# A helical minibinder against the 3-isopropylmalate dehydratase small subunit

The starting design was a 63-residue minibinder that laid two helices across a largely helical surface of the bacterial 3-isopropylmalate dehydratase small subunit.

Target sequence: MIEGKAIILGNNIDTDQIYPGKYLPITDPVEMAPHALEGLAEDYSEKLKGAIIIAGKNFGCGSSREQAAISLKYAGVNAIVAESFARIFYRNAINQGILLCQVDKKPKAGDDDIISIDIDNSVIITPSERVNFTPLPPFLLEIINRGGLIEYTRAILTEDE

Starting binder sequence: MLTREEAIKVLERFLEFLEKTNNKKQAKKSASVLREIIFEQYPPDEDVSKIWKKILKELEKIQ

Binder helix 1 ran along target residues 152 to 160 and reached Phe139. Helix 2 covered target Pro137, Leu140 and Tyr90, and formed salt bridges with Arg87 and Arg91. Throughout, residues numbered up to 63 are the binder's, and higher numbers are the target's.

Every structure and effect described here came from computational prediction rather than measurement. Each mutant was made from the best design so far, called the incumbent, and compared with it.

## Around target Arg87 and Phe139

K29E reversed the charge of binder Lys29, which lay against target Tyr90 and Pro137. The mutant showed greatly improved predicted binding and became the incumbent. Glu29 kept the Pro137 contact and formed a salt bridge with Arg87. Elsewhere, Ser32 gained a hydrogen bond to Arg87, Val33 reached Ile94, and Val10 reached Leu149. A carboxylate probably suited this arginine-bearing surface better than another positive charge.

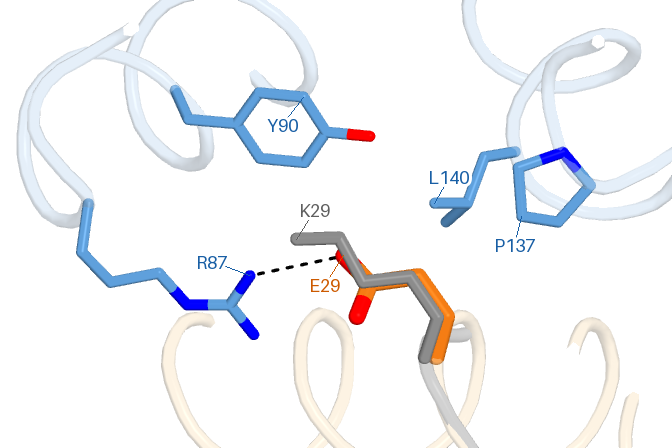
K29E beside target Arg87, Tyr90 and Pro137, with the old side chain gray, the new one orange and target residues blue. Only one of the repeated predictions is pictured each time, with dashes for its possible hydrogen bonds; the text follows the consensus of the predictions, so the two can differ.

F14H replaced a helix 1 phenylalanine that rested on target Phe139. With this mutation, recognition of the target was predicted to deteriorate. His14 still touched Phe139, but Val33 lost Ile94. The smaller, more polar ring was probably a poorer partner for a hydrophobic side chain.

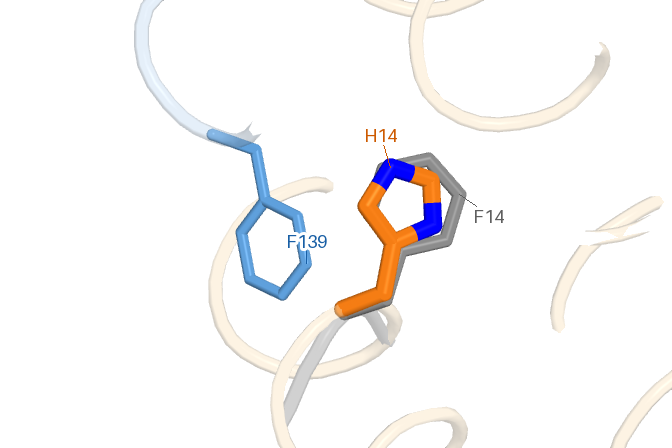
F14H next to target Phe139.

L2R/L34I changed Leu2, a loop residue touching target Leu149, Ile150 and Thr153, and Leu34, which met Phe139 from helix 2. Once both were introduced, the modelled interaction weakened. Ile34 touched Phe139 and Leu140, whereas Arg2 found no lasting partner. Losing the loop's hydrophobic contacts may have mattered, although neither mutation was tested alone.

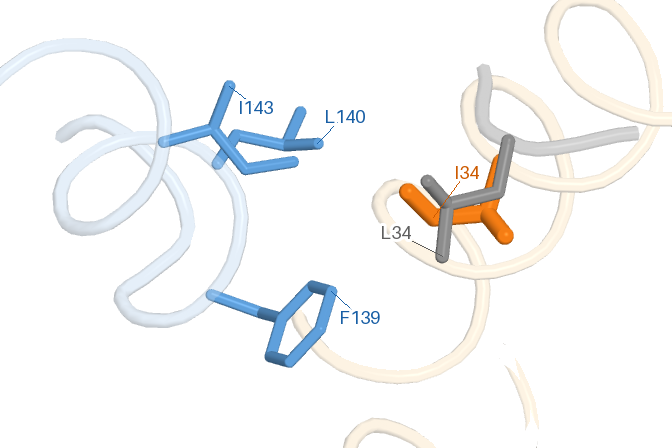
L34I among target Phe139, Leu140 and Ile143.

F17I/V33W altered Phe17, which covered target Pro138 and Phe139, and Val33, which sat among Tyr90, Arg91, Ile94 and Leu140. In silico, the pair lowered affinity sharply. Ile17 only grazed Glu142, while Trp33 gained Arg87 and lost Ile94. Either the missing aromatic ring or the extra bulk at position 33 could have been responsible.

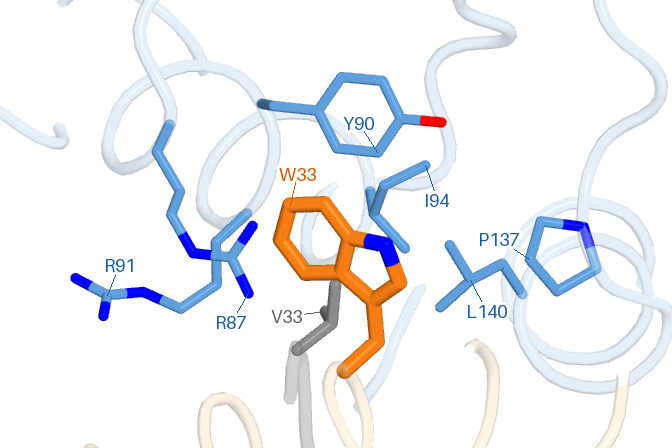
V33W amid target Arg87, Tyr90, Arg91, Ile94 and Leu140.

K9L/R13K/S30Q involved both helices. Lys9 lay on target Ile156 and Leu157 and paired with Asp160, Arg13 touched Ile156 and paired with Glu159 and Asp160, and Ser30 met Leu140. The mutant was expected to fall far short of the incumbent in binding. Leu9 and Lys13 kept nonpolar contacts but made no salt bridges, while Gln30 hydrogen-bonded to the Phe139 backbone. The lost charge pairs offered a plausible, though not isolated, cause.

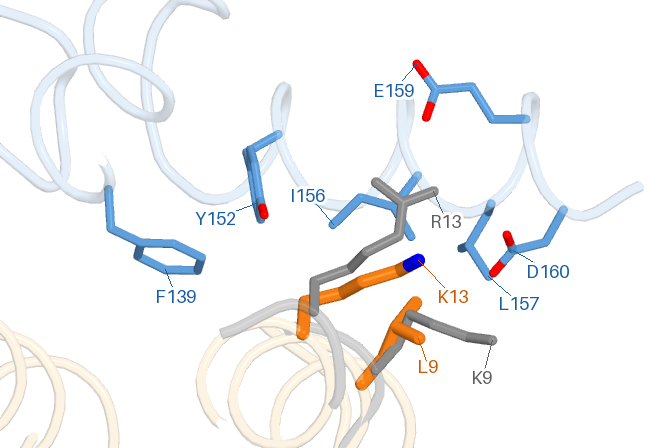
K9L and R13K near target Ile156, Leu157, Glu159 and Asp160.

## The first turns of binder helix 2

E29Q neutralized the glutamate that paired with target Arg87 and touched Pro137. This mutant showed reduced binding in the prediction. Gln29 retained Pro137 but lacked the salt bridge. Because glutamine is nearly the same size as glutamate, the comparison suggested that the negative charge itself was valuable.

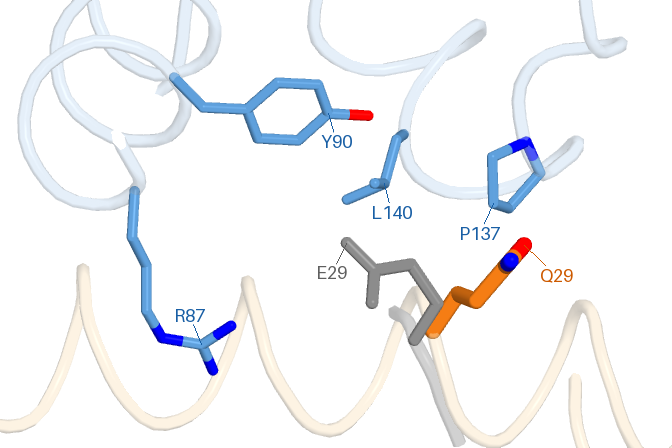
E29Q beside target Arg87 and Pro137.

S32N exchanged the serine that hydrogen-bonded to target Arg87. Recognition was predicted to continue essentially unaltered, and the incumbent kept Ser32. Asn32 only brushed Arg87, while a backbone hydrogen bond appeared between binder Glu36 and target Arg91. The serine's bond was apparently either minor or compensated.

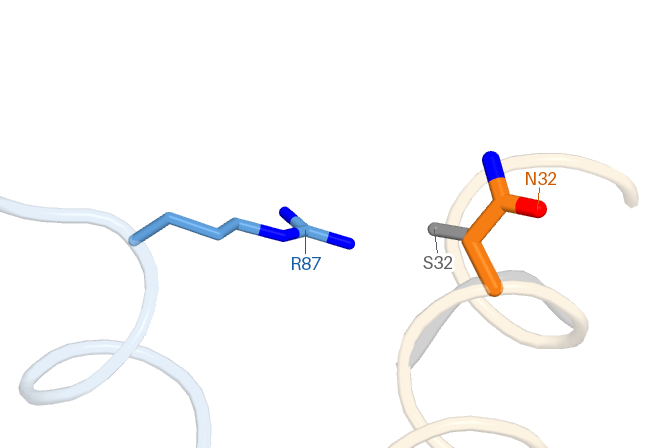
S32N next to target Arg87.

Q26Y put an aromatic ring where Gln26 lay against target Pro137 and Pro138. Once it was introduced, the computed interaction weakened. Tyr26 touched the same two prolines, so the contacts did not explain the decline.

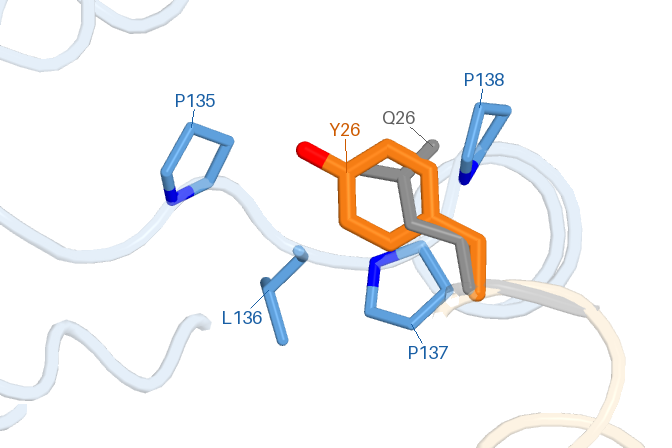
Q26Y alongside target Pro135, Leu136, Pro137 and Pro138.

## The target's C-terminal helix and its surroundings

E6M/F17Y changed Glu6, which rested on target Thr153 and Leu157, and Phe17, which contacted Pro138 and Phe139. In silico, the pair raised affinity, and this mutant became the incumbent. Met6 added Ile150 to the old contacts, while Tyr17 held only Phe139. Binder Glu5 and Ile37 also reached Leu157 and Leu149, respectively. Methionine plausibly suited this largely nonpolar patch better than glutamate, but the tyrosine's share was unknown.

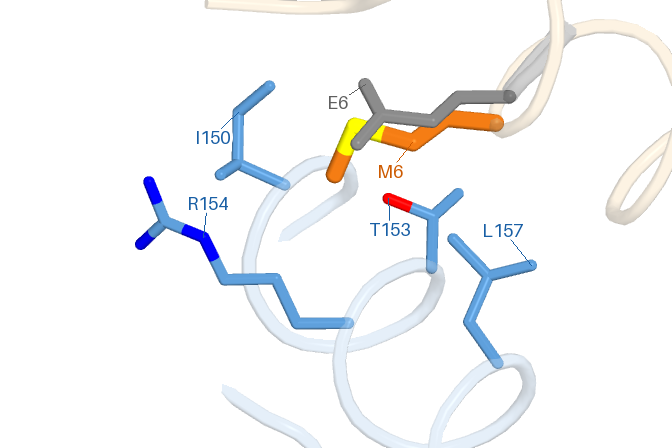
E6M among target Ile150, Thr153, Arg154 and Leu157.

M6F then replaced the methionine lying across target Ile150, Thr153 and Leu157. The mutant was expected to bind less well than the incumbent. Phe6 touched Arg154 in place of Ile150, and binder Leu2 lost Ile150 too. A rigid ring may have fitted less readily than a flexible chain.

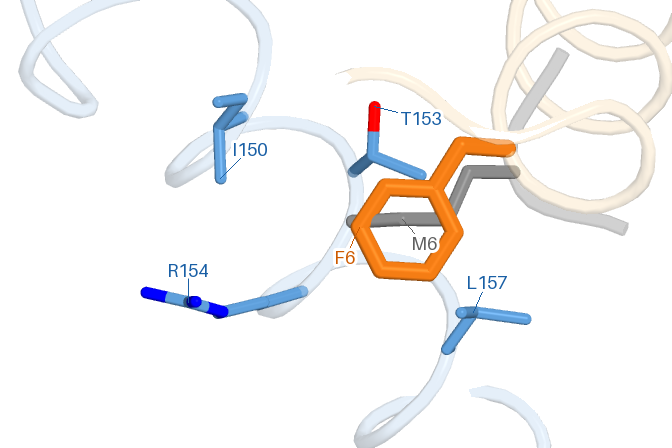
M6F facing target Ile150, Thr153, Arg154 and Leu157.

K9F removed the lysine that lay along target Ile156 and Leu157 and paired with Asp160. The mutant showed greatly reduced predicted binding. Phe9 kept both hydrophobic contacts, but the salt bridge vanished, as did the one between Arg13 and Glu159. Consistent with the earlier mutant containing K9L, this suggested that position 9 needed its charge as well as its hydrocarbon stem.

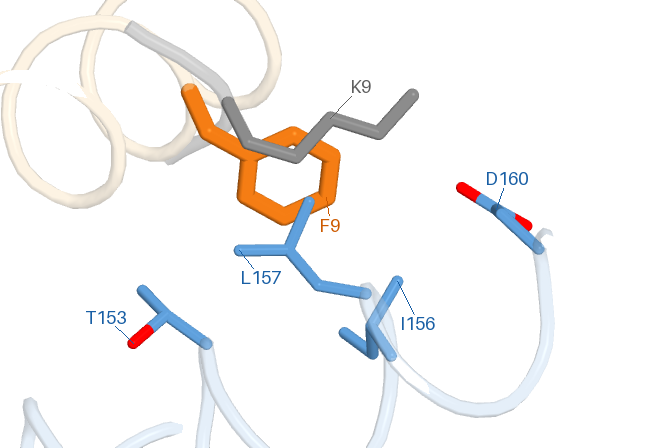
K9F near target Ile156, Leu157 and Asp160.

L2I/S30W altered Leu2, then touching target Leu149 and Ile150, and Ser30, which faced Leu140. Recognition was predicted to deteriorate severely. The binder could not be placed reliably, so no new contacts could be read. Tryptophan may have been too large for the serine's space, though an effect of Ile2 could not be excluded.

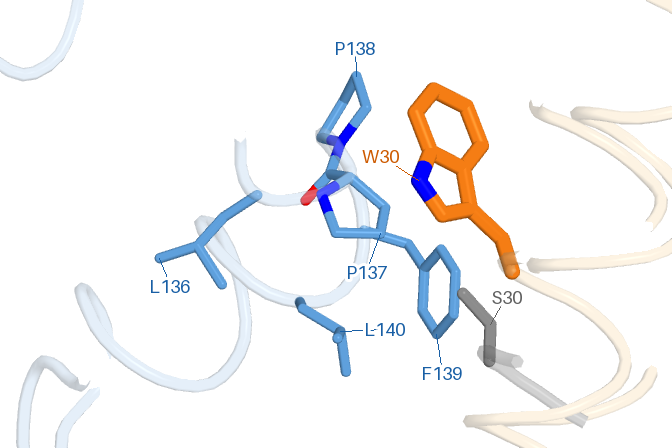
S30W with target Pro137, Phe139 and Leu140.

E5R reversed the charge of a helix 1 glutamate touching target Leu157. The modelled interaction persisted at about the same strength, and the mutation was not kept. Arg5 retained Leu157 and added a salt bridge with Glu161. That pair, at the very end of the target chain, was perhaps too exposed or mobile to contribute much.

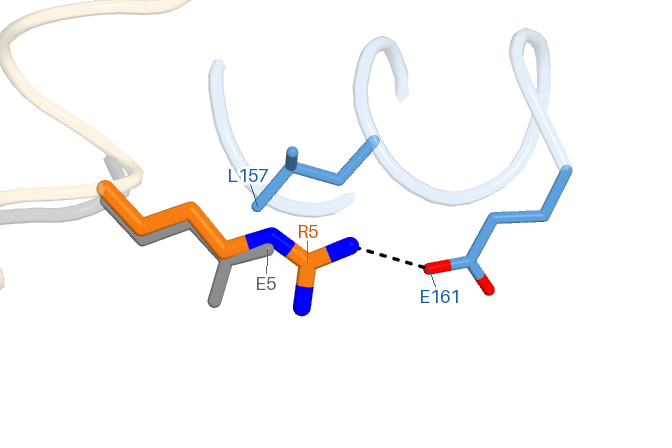
E5R beside target Leu157 and Glu161.

## Around target Leu149 and Tyr152

E5K/I38V/S49K changed one residue in each helix. Glu5 touched target Leu157, Ile38 skimmed Leu149, and Ser49 had no consistent target contact. In silico, the combination raised affinity, and all three mutations entered the incumbent. Lys5 stayed on Leu157, Val38 settled against Leu149, and Lys49 remained without a partner, while Arg13 regained Phe139. Closer packing or a better charge match near the target's acidic end may have helped, but the contributions could not be separated.

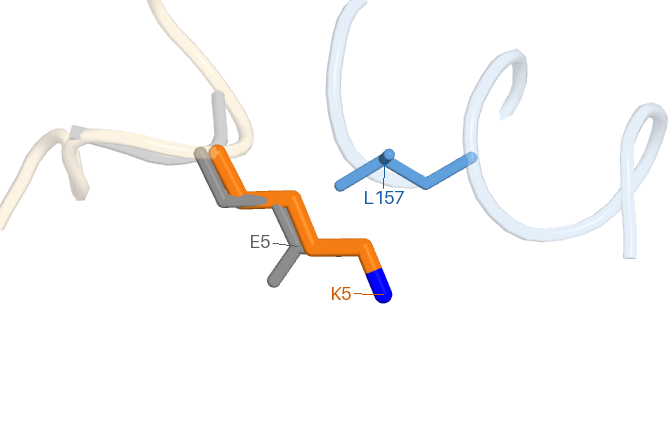
E5K against target Leu157.

V10A/Y17R/L34D replaced three binder residues that all touched target Phe139, with Val10 also contacting Leu149, Tyr152 and Thr153. The mutant was expected to fall far below the incumbent in binding. No trustworthy bound arrangement emerged. Shrinking one side chain while adding two charges probably disrupted the hydrophobic centre of the interface.

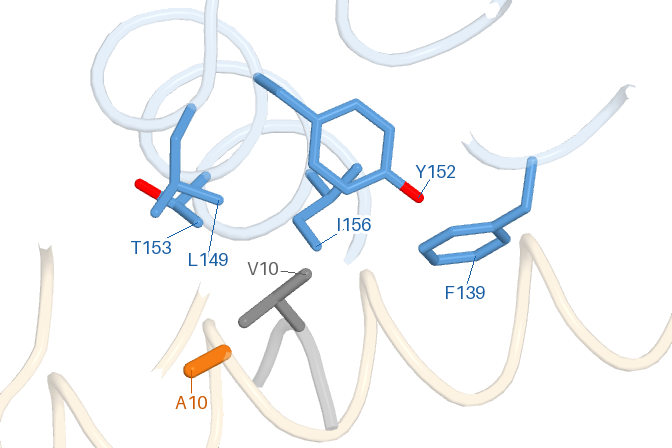
V10A, laid onto the earlier design's pose, near target Phe139, Leu149, Tyr152 and Thr153.

V10M/R13K/V33W changed Val10 in that same pocket, along with Arg13, which touched target Phe139 and Ile156 and paired with Glu159 and Asp160, and Val33, which met Tyr90, Ile94 and Leu140. The mutant showed much weaker predicted binding. Met10 kept the valine's partners, but Lys13 lost Phe139 and Asp160, and Trp33 again missed Ile94. Both mutants containing Trp33 also lost the contact between Gln26 and Pro137, hinting at crowding, although neither V33W nor R13K was ever tested alone.

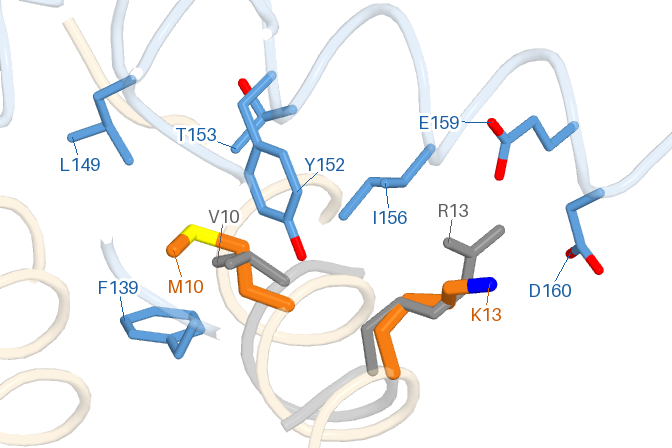
V10M and R13K with target Phe139, Tyr152, Glu159 and Asp160.

## The whole interface

The best design carried E5K/E6M/F17Y/K29E/I38V/S49K. Its interface was modelled with confidence, and it was predicted to bind far better than the starting design.

Final binder sequence: MLTRKMAIKVLERFLEYLEKTNNKKQAKESASVLREIVFEQYPPDEDVKKIWKKILKELEKIQ

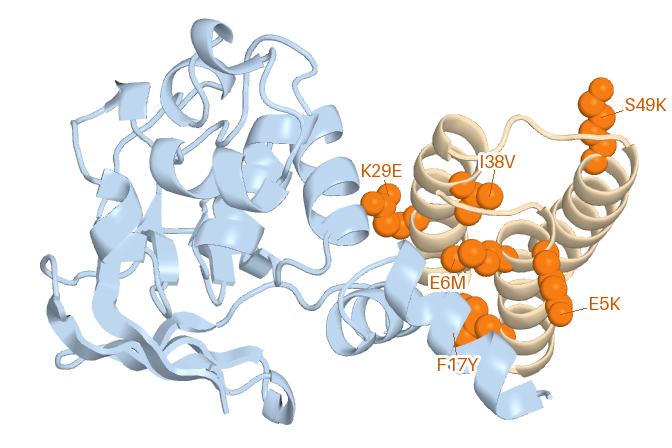
The final complex, with the target pale blue, the binder pale orange and side chains that differ from the start as orange spheres.

The predictions favored a hydrophobic centre flanked by complementary charges. Binder Val10, Phe14, Tyr17 and Leu34 surrounded target Phe139, compact Ser30 and Val33 met Leu140, and Leu2, Ile37 and Val38 covered Leu149. On one flank, Glu29, Glu36 and Glu40 paired with target Arg87 or Arg91. On the other, Lys9 and Arg13 engaged the acidic patch of Glu159 and Asp160.

Single mutations gave the clearest support for an acid at position 29 and lysine at 9, and also favored phenylalanine over histidine at 14, glutamine over tyrosine at 26, and methionine over phenylalanine at 6. Less directly, the combined mutants argued against bulky residues at 30 and 33, shortening Arg13, or placing charges at positions 2, 17 and 34.